# A nanobody against replication factor A protein 3

The target is replication factor A protein 3 from the rust fungi (Pucciniales), the small subunit of a complex that binds single-stranded DNA. The site spans several of its strands, together with nearby loops and its N-terminal segment.

Target sequence: MDAPTPRINSSMLPNYIGRVVRISGKLISLQTEAVIESTDGGQITVIVAPNSLIGSDTFLEIIGKVESDNTIREMDTCNFGENYDLQLAQAVVEITNNPMFVSKQHPCFDLS

Starting nanobody: QVQLVESGGGLVQSGDSLRLSCTASGRTGNLDVMGWYRQAPGKRRELVADISRGGDTAYADSVKGRFTISRDNTKDTVYLQMNSLKPEDTAVYYCNAANARTGATYWGKGTQVTVSS

Structure prediction before any mutation:
Amino acid sequence: MDAPTPRINSSMLPNYIGRVVRISGKLISLQTEAVIESTDGGQITVIVAPNSLIGSDTFLEIIGKVESDNTIREMDTCNFGENYDLQLAQAVVEITNNPMFVSKQHPCFDLS
Amino acid sequence: QVQLVESGGGLVQSGDSLRLSCTASGRTGNLDVMGWYRQAPGKRRELVADISRGGDTAYADSVKGRFTISRDNTKDTVYLQMNSLKPEDTAVYYCNAANARTGATYWGKGTQVTVSS
């Protein structure tokens, strides 16, 4: 059973080389390559697929394969339009990738 | 369940060529991106090249002009032609494949490439 595709941000890319990830962000530029600002504020270069759905929307989620510390290859895109809360999206990334929150946590009252 | 089997690695001299191949088997489905990563001792695994089903390629800067990736979609096989090899290319080369729909990612066991000066 394959693990679910993790939602990550730019600072986490080095830990996911070669893996498929989901990254929400703000479209900064679209030329030969795209640049997005991830939920943590870092910029990511996106290698755009020939039939990409990246368009005029300000906010999007890229499903892509991590190729380097700052580059992903687009495999699919979900466009979110103009009304997307990147701060909330960053909180989701932090919670879903924090080992303390993805496993049962015991408070320090055992130290008594 | 997808298995990736690499072949073509070995020991060569600087300036030589090698051709790697990797065949996917099992319940392969759509392998939308296939490619090669490498890891030298004490270094992080890094992209060498990958290629989409439609033929869209990406290469690490250190290998552009020397390495060529290709694939045969009917055989679920990816190839890496490595020309003008340098000692810096010495690494274990891992085949990688990904299904865009499911997000599933698969790795081969790796094949050693050693380039002596």
């Amino acid at each position: 059973m394959d693990a679910p595709t993790p939602r990550i941000n730019s600072s986490m890319l080095p830990n996911y080389i070669g893996r498929v990830v989901r990254i929400s962000g703000k479209l900064i530029s679209l030329q030969t390559e795209a640049v997005i600002e991830s939920t943590d504020g870092g910029q990511i270069t996106v290698i755009v697929a020939p039939n990409s759905l990246i368009g005029s929307d300000t906010f999007l989620e890229i499903i892509g394969k991590v190729e380097s510390d700052n580059t992903i290859r687009e495999m699919d895109t979900c466009n979110f339009g103009e009304n997307y809360d990147l701060q909330l999206a960053q909180a989701v990334v932090e919670i879903t990738n924090n080992p303390m929150f993805v496993s049962k946590q015991h408070p320090c009252f055992d130290l008594s | 369940q997808v298995q990736l089997v690499e072949s073509g690695g070995g020991l060569v001299q600087s300036g030589d060529s090698l051709r790697l191949s990797c065949t996917a088997s099992g319940r392969t489905g759509n392998l939308d991106v296939m490619g090669w990563y490498r890891q030298a001792p004490g270094k992080r695994r890094e992209l060498v090249a990958d290629i989409s089903r439609g033929g869209d390629t990406a290469y690490a800067d250190s290998v552009k002009g020397r390495f060529t990736i290709s694939r045969d979609n009917t055989k679920d096989t990816v190839y890496l032609q490595m020309n003008s090899l340098k000692p810096e290319d010495t690494a274990v080369y891992y085949c990688n494949a990904a299904n865009a729909r499911t997000g599933a990612t698969y790795w081969g066991k790796g094949t050693q490439v050693t380039v002596s000066s």

Numbering runs sequentially along each chain, without an antibody scheme. On the target, the site's strands carry G18 to V20, I47, K65 to E67 and R73 to M75. All structures and binding changes here are computed, not measured in the lab. Each mutant is built on and compared with the baseline, the best design so far, and mutations always refer to the binder.

## The CDR3 rim and the CDR2 face

Following N99H, predicted binding is essentially unaltered. This CDR3 asparagine only grazes target M75, and histidine grazes V20 and M75. Neither engages much, which probably explains the indifference, and the baseline stands.

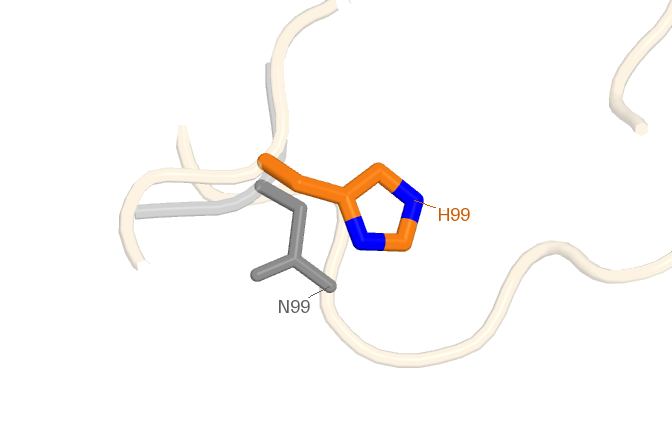
N99H, with the old side chain gray and the new one orange; target residues, blue in these close-ups, are too distant to be drawn here. Here and below, any dashes link polar atoms that lie close in one sampled model; only those that persist from model to model count as bonds in the text.

The binder carrying D56W is predicted to outperform the baseline. In CDR2, D56 packs against target P50 and holds R73 by a salt bridge and a backbone hydrogen bond. Tryptophan gives up the salt bridge, keeps the hydrogen bond, and spreads over target I47, V48, A49, P50 and R73. Covering this largely nonpolar patch seems worth more than the charge pair. W56 joins the baseline.

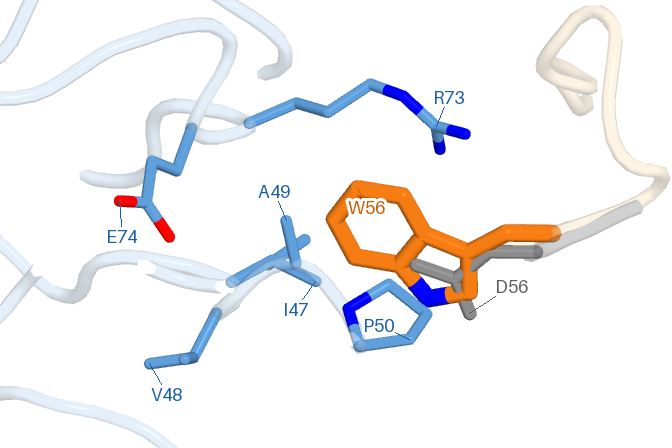
D56W beside target I47, V48, A49, P50 and R73.

In the D50I, G103R, T105D mutant, modelled binding is far weaker, with no reliable placement on the target. In the baseline, CDR2's D50 forms a salt bridge with target R73, while in CDR3, G103 skims target T5 and V20 and T105 rests on R19. Losing the salt bridge is a plausible cause, but the three mutations cannot be separated. All are discarded.

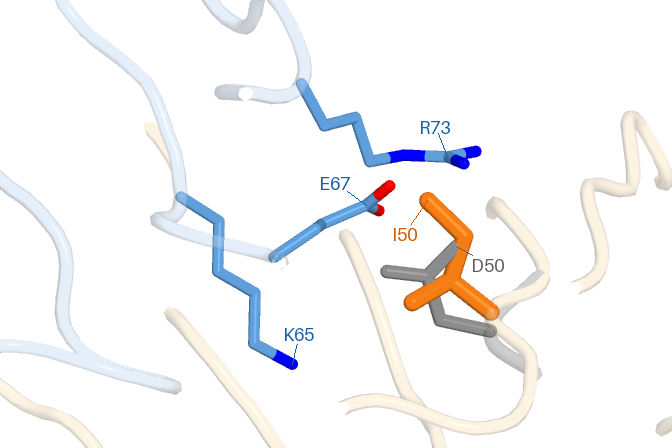
D50I overlaid on the baseline pose, with target K65, E67 and R73.

Given A58L, N99S and R101Q, predicted binding rises. Leucine in CDR2 packs against target I47, which alanine only brushed. In CDR3, S99 stays peripheral, and neither residue at 101 makes a lasting contact. Elsewhere, binder D50 gains a salt bridge to target K65, T105 hydrogen-bonds to the target's V20 backbone, and framework Y37 trades its bond to the target's V66 backbone for one to E67. Better nonpolar packing may contribute, though no single mutation can be credited. All three carry forward.

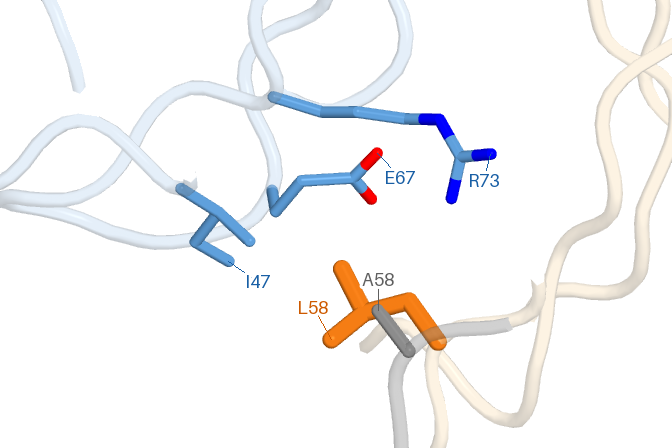
A58L beside target I47, E67 and R73.

## Around the target's K65 and R73

Mutant D50R, N96H, T105H behaves as a severely compromised binder in the prediction, and finds no convincing pose. Arginine would put a positive charge where D50 pairs with target K65 and R73. The histidines replace N96, a CDR3 residue hydrogen-bonded to target K65 and the G18 backbone, and T105, which contacts target R19 and V20. Repulsion and crowding are both possible, and the baseline is unchanged.

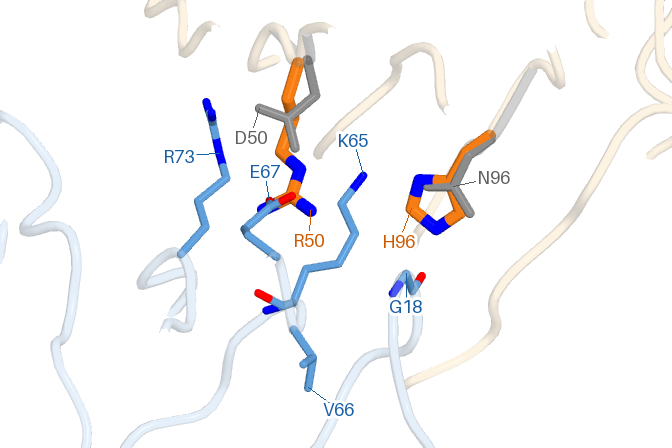
D50R and N96H overlaid on the baseline pose, with target G18, K65, V66, E67 and R73.

Following T57D, predicted binding is enhanced. Threonine and aspartate at this CDR2 position both sit just within reach of target R73. A negative charge near that basic patch might help, but no new contact accounts for the gain. D57 enters the baseline.

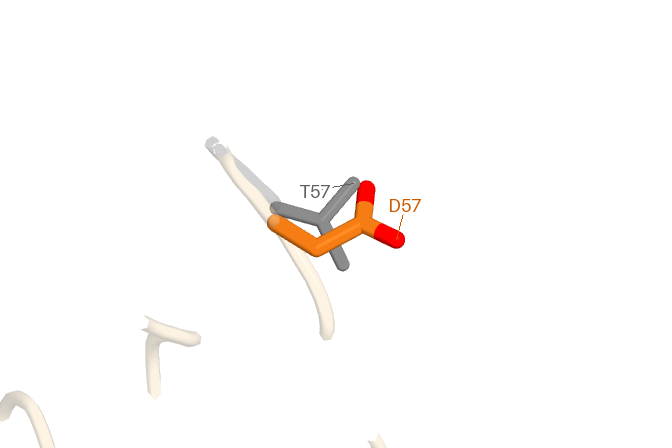
T57D, with no target residue near enough to be drawn.

The binder carrying D50T, S52N and T102S is predicted to fall far short of the baseline, and its placement is uncertain. S52 in CDR2 barely reaches target R73, and T102 in CDR3 only skims target D2, A3 and T5. Threonine at 50 cannot form aspartate's salt bridges, making it the natural suspect, although it is not tested alone. None is kept.

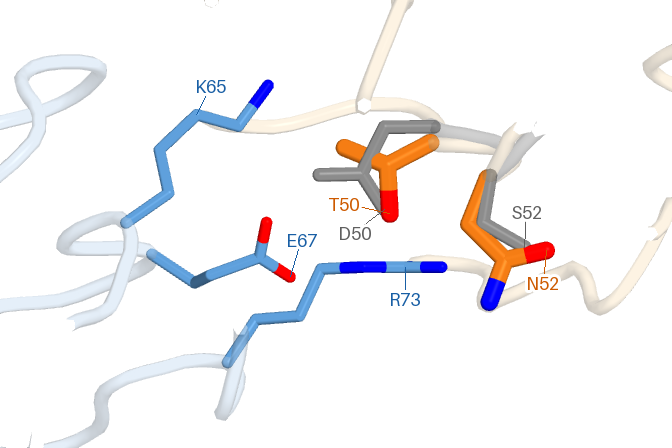
D50T and S52N overlaid on the baseline pose, with target K65, E67 and R73.

In the D50E mutant, computed binding is much weaker. Glutamate keeps the salt bridges to target K65 and R73, the packing on R73, and the proximity to like-charged E67, so the contacts do not explain the loss. Perhaps the extra methylene fits poorly among these charges. Charge alone appears insufficient, and D50 stays.

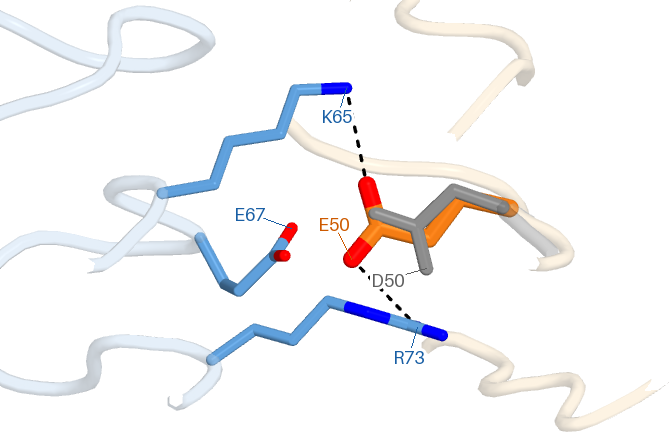
D50E among target K65, E67 and R73.

## The I47 and M75 patches

Given W56M, predicted binding drops sharply. Methionine retains the backbone hydrogen bond to target R73 but loses the packing on R73 and the stretch from I47 to P50. Binder L58 picks up target E67, yet it and D50 stop packing on R73, and binder V33 leaves target M75. A flexible nonpolar chain apparently cannot replace the broad, rigid ring. W56 remains.

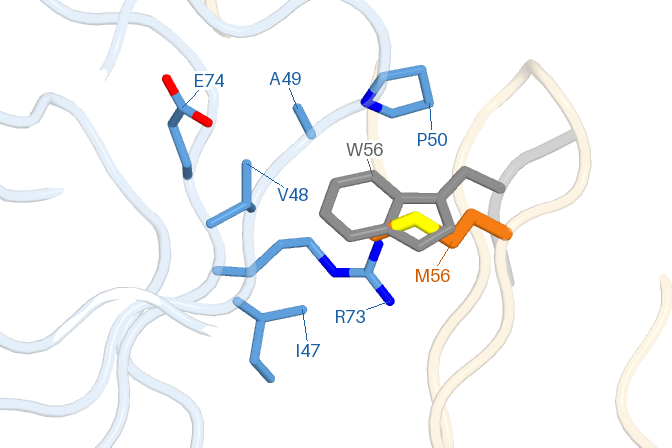
W56M beside target I47, V48, A49, P50 and R73.

Mutant V33M is modelled as a much poorer binder. At this CDR1 position both side chains pack against target R73 and M75, and binder D50 even gains a backbone hydrogen bond to R73. The contacts offer no explanation, though the longer, unbranched chain may fit less well. Valine is retained.

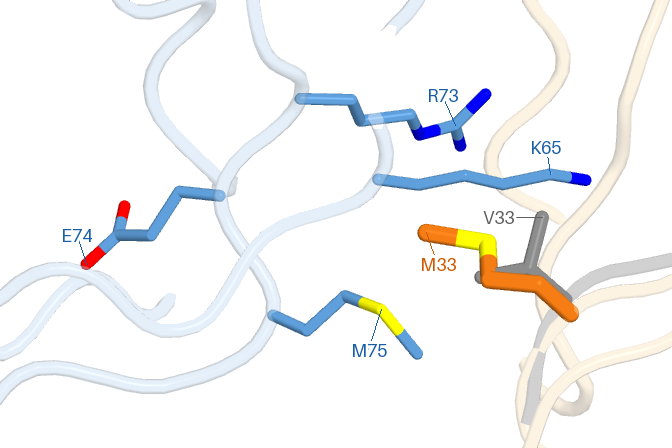
V33M beside target K65, R73, E74 and M75.

Following L58Y, T102D and T105G, predicted binding improves. Tyrosine keeps leucine's packing on target I47 but not on R73. D102 packs against target D2 despite their like charges, and G105 gives up threonine's packing on target R19 and its bond to the V20 backbone. Meanwhile binder D32 settles on target M75 as A100 leaves it, and binder Y37 exchanges packing on target G18 for hydrogen bonds to K65 and the E67 backbone. The gain may reflect this wider resettling and cannot be assigned to one mutation. The trio becomes part of the baseline.

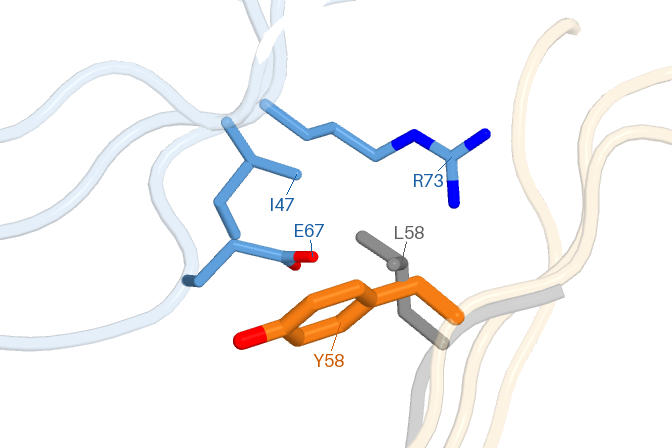
L58Y beside target I47, E67 and R73.

The binder carrying V33I roughly matches the baseline in predicted binding. Both residues pack on target K65, R73 and M75. Set beside methionine, this suggests the position suits a compact, β-branched side chain and can take one more carbon. The baseline keeps V33.

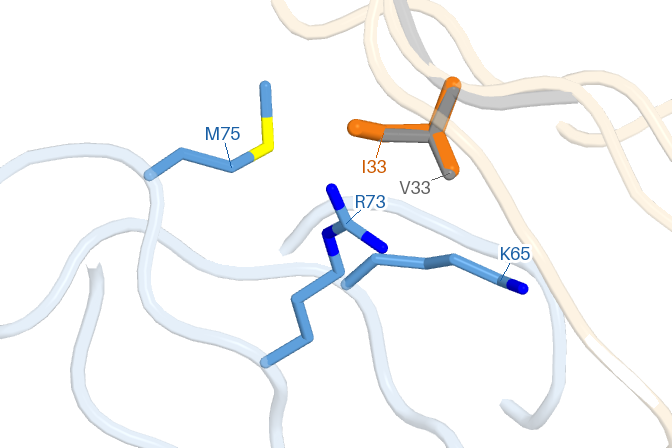
V33I beside target K65, R73 and M75.

## CDR3 along the G18 to V20 strand

In the D32E, A100V, G105I mutant, predicted binding is far weaker and no dependable pose emerges. In the baseline, CDR1's D32 packs on target M75, A100 packs on target V20 and bonds through its backbone to T5, and G105 skims target G18 and R19. Every mutation adds bulk, so crowding is plausible, but its source is unresolved. All are dropped.

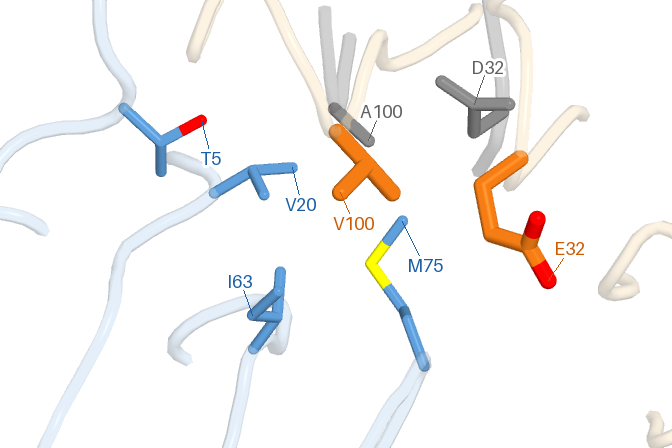
A100V and D32E with target T5, V20, I63 and M75.

Given G103Y, predicted binding falls. Glycine's backbone hydrogen bond to target R19 gives way to tyrosine packing on T5, V20, R22 and I63, with a hydrogen bond to R22. Binder A98 gains packing on target K65, but Y37 loses that packing and its bond to the E67 backbone, and binder A100 loses its bond to target T5. The ring seems to win its contacts by disturbing more useful ones, and G103 stays.

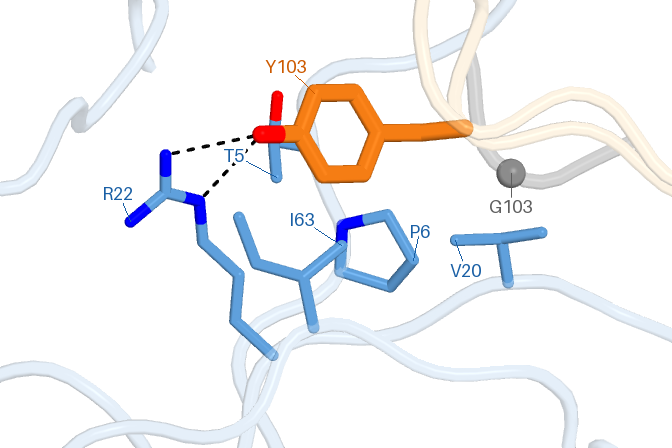
G103Y with target T5, P6, V20, R22 and I63.

Mutant N96T is predicted to be a badly impaired binder, with no trustworthy pose. Asparagine packs on target G18 and hydrogen-bonds to its backbone. The shorter, branched threonine probably cannot reproduce the amide's reach and geometry. N96 is kept.

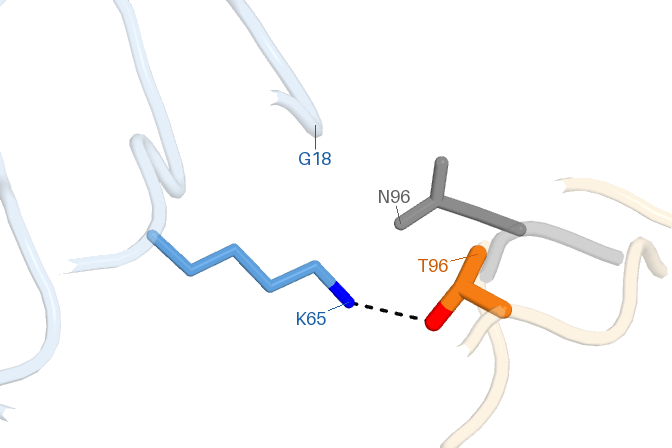
N96T beside target G18 and K65.

Following S99V, modelled binding is about the same. Both residues merely brush target V20, and a new backbone hydrogen bond from binder Q101 to target T5 brings no evident benefit. As with histidine, the position looks permissive. S99 remains.

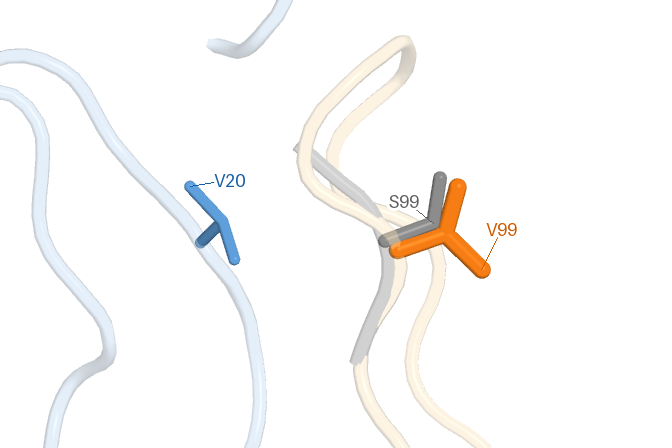
S99V near target V20.

The binder carrying A98Y is predicted to do far worse than the baseline, and cannot be placed reliably. Alanine's methyl group packs against target R19, probably in a space too tight for an aromatic ring. A98 stays.

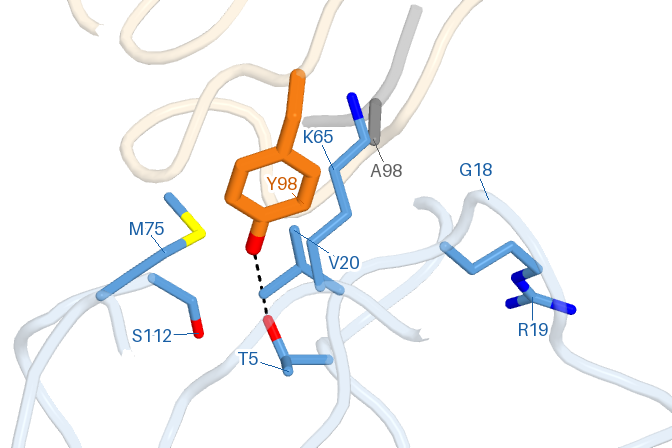
A98Y with target T5, G18, R19, V20, K65 and M75.

## What this target wants

The best design is the baseline established by L58Y, T102D and T105G. Relative to the start it carries D56W, T57D, A58Y, N99S, R101Q, T102D and T105G, and it is predicted to bind far better, with a confidently modelled interface.

Final sequence: QVQLVESGGGLVQSGDSLRLSCTASGRTGNLDVMGWYRQAPGKRRELVADISRGGWDYYADSVKGRFTISRDNTKDTVYLQMNSLKPEDTAVYYCNAASAQDGAGYWGKGTQVTVSS

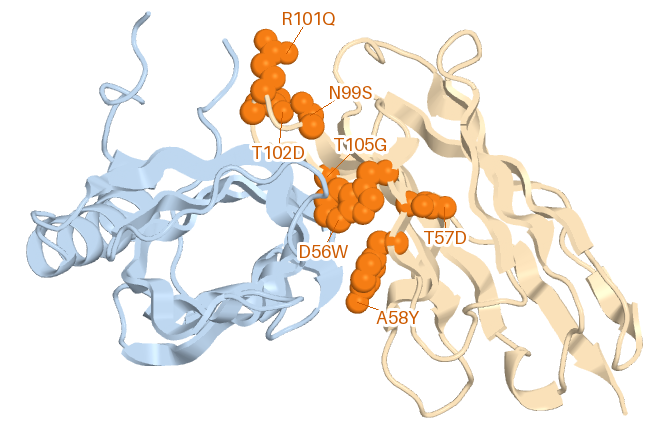
The final complex, with the target pale blue, the binder pale orange, and side chains that differ from the start as orange spheres.

In CDR2, the predictions favor aspartate at 50, paired with target K65 and R73, and tryptophan at 56, covering target I47 to P50. Aspartate at 57 helps for reasons the contacts leave open. Leucine or tyrosine at 58 packs on target I47, though each arrives alongside other mutations. In CDR1, valine or isoleucine suits position 33, against target K65, R73 and M75.

Along the target's G18 to V20 strand, the predictions favor asparagine at binder position 96 and small residues at 98 and 103, while 99 tolerates variety. The framework also takes part, though it is never varied: Y37 hydrogen-bonds to target K65 and the V66 and E67 backbone, R44 pairs with target D69, L47 packs on target E67, and W107 on target G18.

The changes to avoid, on these predictions, are replacing D50 even with glutamate, methionine at 33 or 56, threonine at 96, and tyrosine at 98 or 103.